# Editing a minibinder against a plant leucine-rich repeat protein

The starting design is a 73-residue minibinder that lays one strand alongside a strand of its target and rests two helices against the neighbouring loops. The target is a leucine-rich repeat-containing N-terminal plant-type domain-containing protein from Mesangiospermae. All structures and binding effects here are computed, not measured.

Target sequence: MDYHNPNYATSLYHFIPSPLFLGKQIAPNAFQTTPKLHILDLSGNAGCLPEHPELSSMPELQELYLRRMQISVFPAEIMSLKQLRTLDLSQNSLQHIPQGVKDMTSLTQLDLSDNNISALPPELGMLEPSLQVLKLDGNPLRSIRRTILDRGTKAILKYLKERVAED

Starting binder: MSRKRRVTRTAIVKVPLGPDSAALAGMAIRRGLAKLGKPPEAAYDYDITIRFAPPPSPEADEKPVTVTFERDE

This is the structural model for those sequences.
């Protein structure tokens, strides 16, 4: 039993969709005109992220924390954050990571732990020169051998990069 | 003799969460500066962090938000 999820013990006997967040998403333009915002943490606000948040309104954003927000689809607008260094999407319900992550060349830390990801796009390997920490624990990653996963970030990215050429 | 220092100031403000919360981050910043006795244009002088607390109470219409303002002085 993996107890890295701190909400496991507190949610033992209930099936509770987060009904209080169903009608309480923040507006897509909630981050309008924030040129000096460098760090945004919304973690634990389950369901509050709208489908198409206008994240480009934060041109200097360097760190984005979206842990435990019941995110099931990678927000495509994150890939427009050209200065983003840290992205935390851990403890969500992601199944797929889009190949467009290859364009997030400022990214140094990516936490995808505790999601439902079975395969990574090979294009993630194109971040090998910049991405220093890739956290993948708690995903059903059947497409990558455990020996590679156990070697850590650099080995994983090199493996993926080689698969880009194999298409 | 002056030394360069990293100055950090933090304010806790309340903001509404919901579909009508346009420009929410700007509101948090303005309210944070007001609590620190700073005019709204001071926002351009700082590196800004916004942390939205997870809701401890699901019925609350407004949530506490921590806004941190940092710069070298």
């Amino acid at each position: 039993m993996d107890y890295h999820n701190p909400n496991y013990a507190t949610s033992l006997y209930h099936f509770i969709p987060s009904p209080l967040f169903l009608g309480k998403q923040i507006a897509p333009n909630a981050f309008q005109t924030t040129p000096k915002l460098h760090i945004l943490d919304l973690s634990g606000n389950a369901g509050c992220l709208p489908e198409h948040p206008e994240l480009s309104s934060m041109p200097e954003l360097q760190e984005l924390y979206l842990r435990r927000m019941q995110i099931s689809v990678f927000p495509a607008e994150i890939m427009s954050l050209k200065q983003l260094r840290t992205l935390d999407l851990s403890q969500n319900s992601l199944q797929h990571i889009p190949q467009g992550v290859k364009d997030m060349t400022s990214l140094t830390q990516l936490d995808l732990s505790d999601n439902n990801i079975s395969a990574l796009p090979p294009e993630l390997g194109m971040l090998e020169p910049s991405l220093q920490v890739l956290k993948l624990d708690g995903n059903p990653l059947r497409s990558i051998r455990r020996t590679i996963l156990d070697r850590g970030t650099k080995a994983i990215l090199k493996y993926l990069k080689e698969r880009v050429a194999e298409d | 003799m002056s030394r360069k220092r990293r100055v950090t100031r933090t304010a806790i403000v309340k903001v509404p969460l919901g579909p009508d919360s346009a420009a929410l981050a700007g509101m948090a910043i303005r309210r944070g500066l007001a609590k620190l006795g700073k005019p709204p244009e001071a926002a351009y002088d700082y590196d800004i962090t916004i942390r939205f607390a997870p809701p401890p109470s699901p019925e609350a219409d407004e949530k506490p938000v921590t806004v941190t303002f940092e710069r070298d002085e």

On the binder's second strand, I48, I50 and F52 make backbone hydrogen bonds along the target from K36 to D41, and pack against target L37, L40 and L42. Binder D47, R51 and D61 form salt bridges with target K36, D41 and K24, respectively. On the first helix, binder L24 and A25 hydrogen-bond to the backbone of target A30.

## F52->R

Binder F52 lies against target L40 and L42, its backbone bonded to target D41 and N45. With arginine there, the candidate ranks far worse than the start and cannot be docked reliably. The likely cost is placing a charge among leucines.

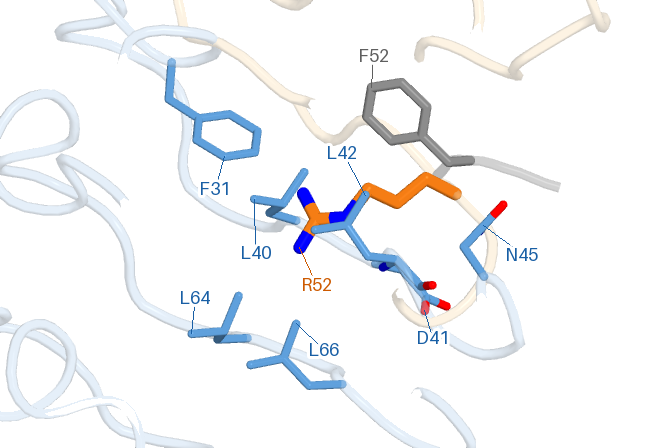
F52->R on the earlier pose near target L40, D41 and L42, with the old side chain gray, the new one orange and target residues blue. Here and below, any dashes link polar atoms that lie close in one sampled model; the description keeps to bonds found in a majority of the models.

## G18->H, I29->H, Y46->D and T49->V

Binder I29 touches target T34 and binder T49 touches target I39, while G18 and Y46 only graze the target, at Q25 to A27 and at K36. Together the edits are predicted to weaken binding greatly. No dependable pose emerges, and the blame cannot be divided among the four.

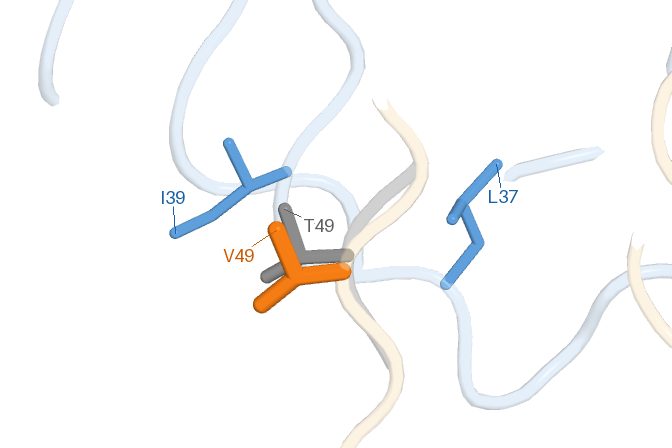
T49->V on the earlier pose, beside target L37 and I39.

## L24->K and F52->I

Binder L24 contacts target I26 and A30, and binder F52 covers target L40 and L42. This pair ranks worse. K24 merely brushes target A30, the backbone bonds from binder positions 23 and 24 disappear, and I52 no longer reaches target L40. Either site could account for the decline.

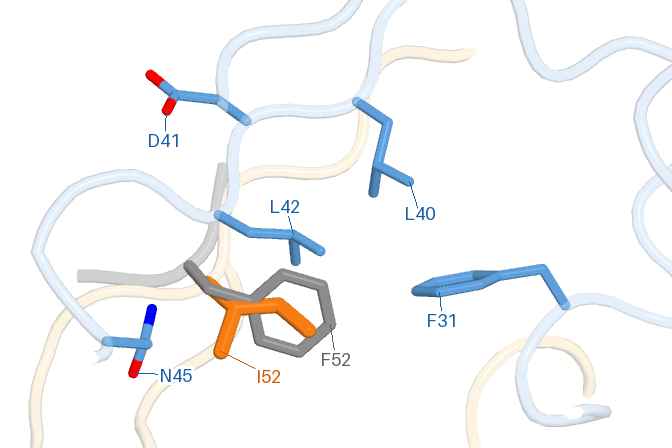
F52->I among target F31, L40, D41 and L42.

## Y44->V, D47->T, I50->V and P55->M

Binder Y44 rests on target P35, D47 pairs with target K36, I50 meets target L37 and L40, and P55 skims target F21, G44 and N45. The prediction is weaker binding. V50 keeps its contacts and M55 gains target K24 and N45, but V44 shifts to target K36 and T47 cannot form the salt bridge. Losing that charge pair may contribute.

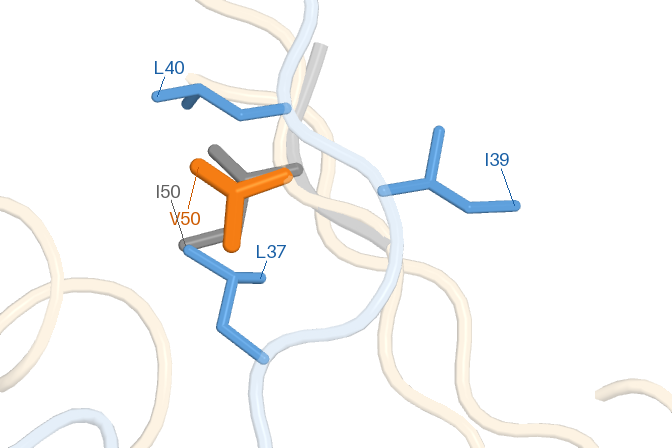
I50->V beside target L37, I39 and L40.

## A23->E

Binder A23, in a loop, bonds through its backbone to target N29. Glutamate leaves the ranking about the same, so the start remains the running best. E23 loses the bond and only brushes target N29, A30 and Q32, suggesting that this bond is dispensable.

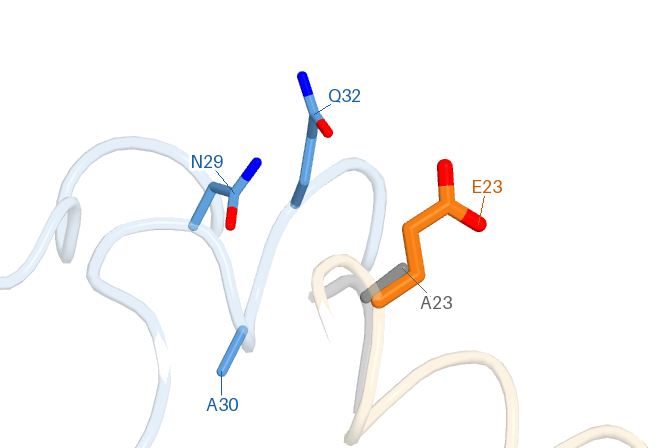
A23->E near target N29, A30 and Q32.

## I50->L, R51->L, F52->V and A60->L

Binder I50 and F52 face the target's leucines, R51 pairs with target D41, and A60 grazes target K24 from a loop. The candidate ranks better and becomes the running best, carrying all four edits forward.

The strand keeps its backbone bonds, L60 gains one to target K24, and binder G18 gains one to target Q25. These may outweigh the lost salt bridge and the lost packing on target L40, but no single edit can take the credit.

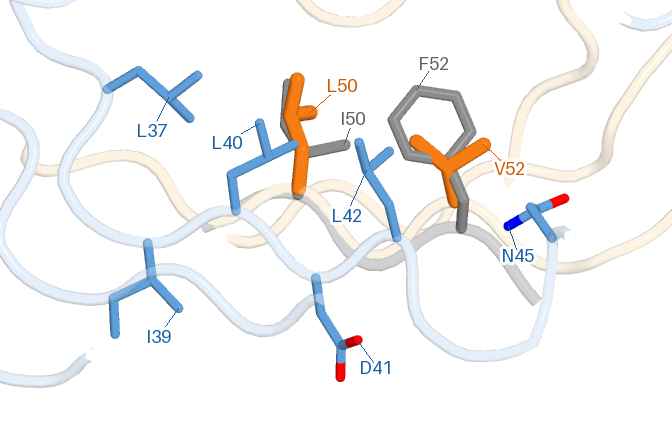
F52->V and I50->L along target L37, L40, D41 and L42.

## Y46->D and L50->Y

Binder Y46 makes only glancing contact with target K36, whereas L50 sits against target L37. The result ranks far worse than the running best, with no trustworthy placement. Tyrosine may crowd the paired strands, or losing Y46 may be enough.

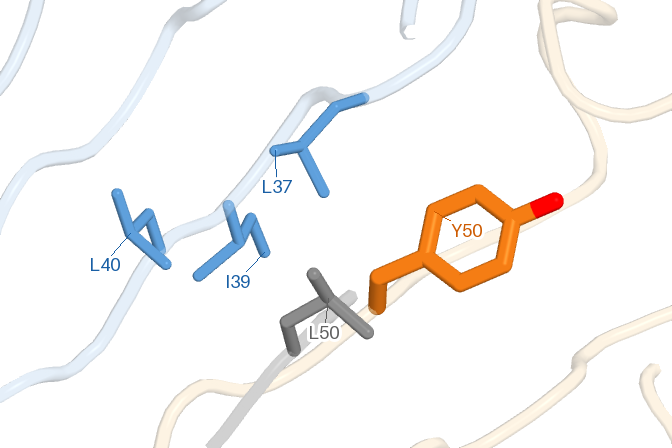
L50->Y on the earlier pose, with target L37, I39 and L40.

## L17->Q, Y46->Q, T49->L and L50->V

Binder L17, T49 and L50 contact target K24, I39 and L37, respectively, and Y46 lies near target K36. Predicted binding weakens sharply. The complex is too uncertain to read contacts from, though this is another poor candidate lacking Y46.

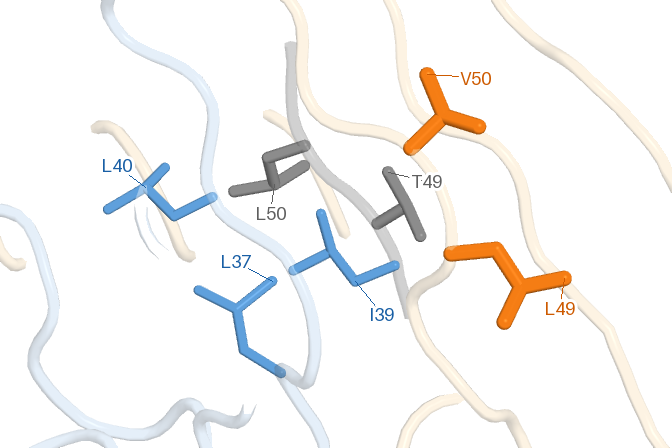
L50->V and T49->L on the earlier pose, against target L37, I39 and L40.

## Y46->R

Here binder Y46, in the loop before the second strand and just brushing target K36, changes alone. The candidate ranks far worse and has no reliable pose. So faint a contact does not explain this. Arginine might repel target K36, but a role for tyrosine in shaping the binder would also fit the aspartate and glutamine candidates.

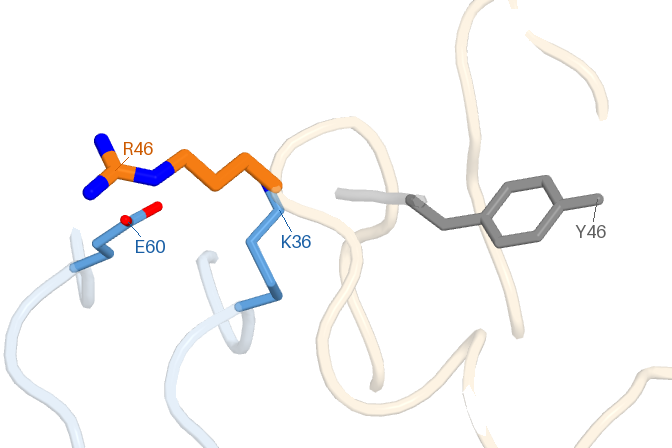
Y46->R on the earlier pose, near target K36 and E60.

## L17->F, A43->T, Y46->F and L50->Y

Binder L17 leans on target K24 and L50 on target L37, while A43 and Y46 skim target K36. These edits are predicted to weaken binding greatly, and the docking is again uncertain. Keeping a ring at position 46 does not rescue this combination, although Y50 could be responsible instead.

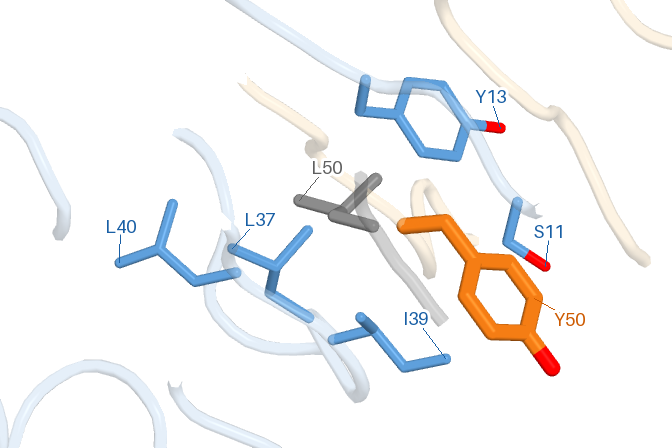
L50->Y among target Y13, L37, I39 and L40.

## G26->A, P40->D, E59->D and L60->A

Binder G26 lightly touches the target loop around Q32, P40 has no stable contact, E59 grazes target K24, and the L60 backbone bonds to that lysine. The set ranks worse. A26 remains peripheral, the bond to target K24 goes, and binder D47 and I48 lose their salt bridge and packing with target K36. Looser contact at both lysines is a plausible cause.

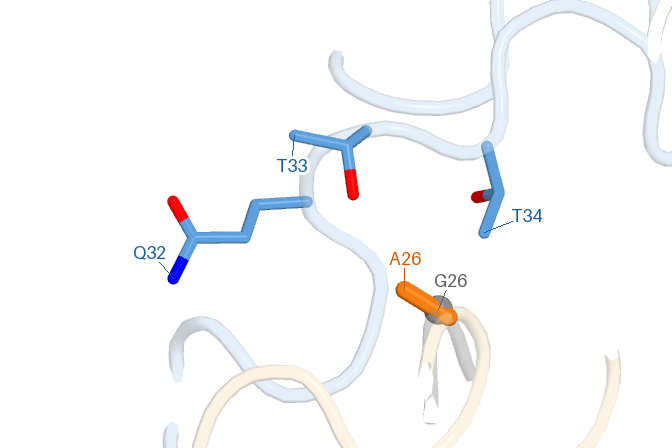
G26->A beside target Q32, T33 and T34.

## L24->Y and I48->Y

Binder L24 rests on target A30, and I48 packs against target K36 and L37 while forming part of the strand pairing. With two tyrosines, the candidate ranks far worse.

Y24 keeps its contacts. Y48 reaches target T34 but loses the backbone bond to target I39, and binder S21 and Y44 lose their contacts with target A27 and P35. The bulk at position 48 may distort the pairing, though that edit is not isolated.

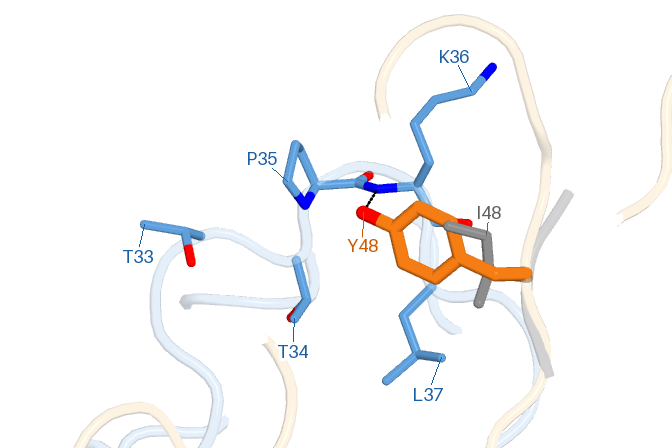
I48->Y near target T34, P35, K36 and L37.

## I48->H

Binder I48, backbone-bonded to target K36, H38 and I39, now changes by itself. Predicted binding is essentially unchanged, and the edit is not kept. Histidine preserves those bonds and the packing on target K36 and L37, suggesting that a ring is tolerated while the strands stay paired.

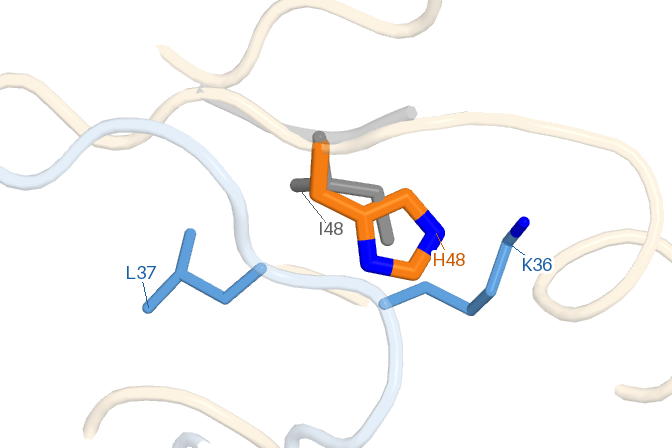
I48->H against target K36 and L37.

## L17->F

Binder L17 extends from a loop to touch target K24. Phenylalanine is predicted to strengthen binding and joins the running best. F17 packs against target I26 and C48 instead, and binder G18 loses its bond to target Q25. The ring probably benefits from these more hydrophobic partners, an advantage hidden when it came with three other edits.

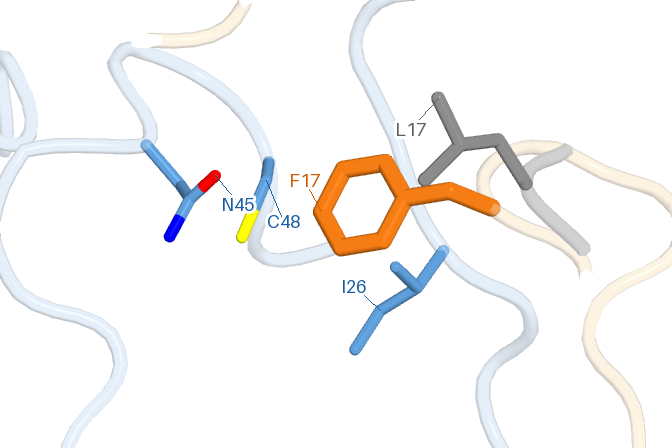
L17->F near target I26, N45 and C48, with the old binder laid onto the new pose.

## G26->A and V52->F

Binder G26 scarcely reaches target Q32 and T34, and V52 contacts target L42. This candidate ranks better, and both edits carry forward. A26 now rests on target T33, while F52 again spans target L40 and L42. Fuller coverage of the leucines and alanine's preference for helices could both help.

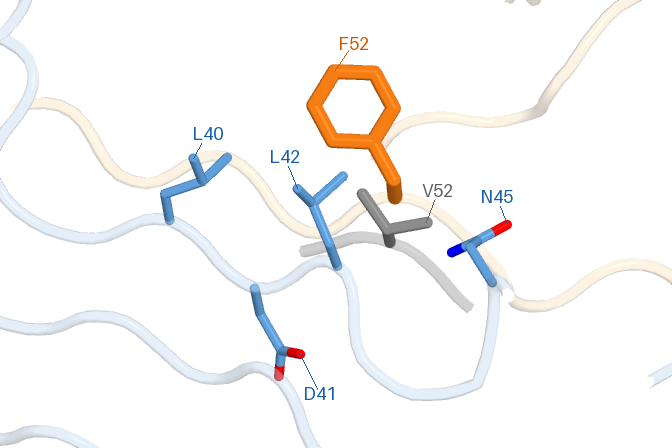
V52->F with target L40, D41, L42 and N45.

## D20->L, A26->L, Y44->L and I48->V

Binder D20 has no lasting contact, while A26 meets target T33, Y44 target P35, and I48 target K36 and L37. The combination ranks far worse and is dropped. Without a credible pose, crowding at position 26 and thinner packing at 48 are only guesses.

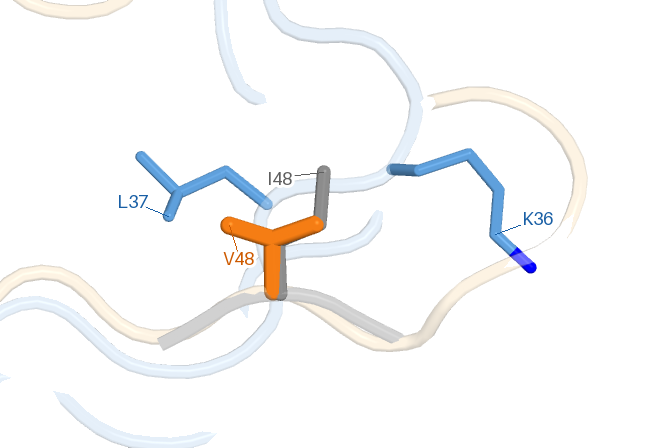
I48->V on the earlier pose, beside target K36 and L37.

## The resulting design and what the target wants

The overall best is the candidate made by G26->A and V52->F. It ranks far better than the start and has a confidently predicted interface. Its net edits are L17->F, G26->A, I50->L, R51->L and A60->L.

Final binder: MSRKRRVTRTAIVKVPFGPDSAALAAMAIRRGLAKLGKPPEAAYDYDITLLFAPPPSPELDEKPVTVTFERDE

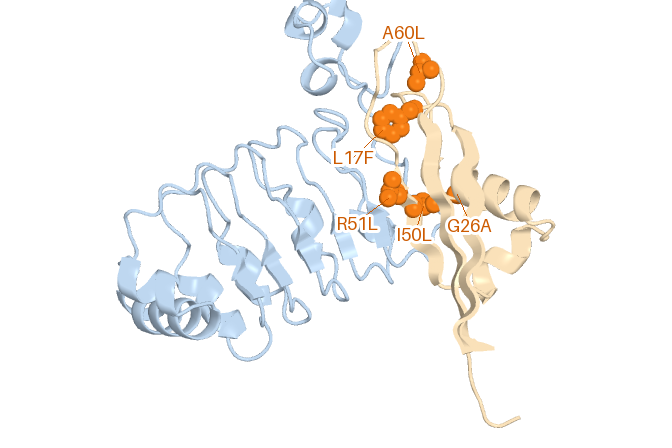
The final complex, with the target pale blue, the binder pale orange and side chains that differ from the start as orange spheres.

The predictions favor a binder strand, positions 48 to 52, paired with the target backbone from K36 to D41. Its side chains cover the target's leucines: isoleucine or histidine at 48, leucine at 50, and a hydrophobic residue at 52, where phenylalanine reaches both L40 and L42. Binder position 51 can do without its salt bridge.

Around that strand, they favor F17 against target I26 and C48, a small residue at 26 beside target T33, helix backbone bonds to target A30, and D47 paired with target K36.

They disfavor arginine at binder positions 46 and 52 and, on evidence from combined edits only, tyrosine at 48 or 50 and lysine at 24. Binder Y46 is best retained despite its slight contact, since every candidate replacing it ranks far worse.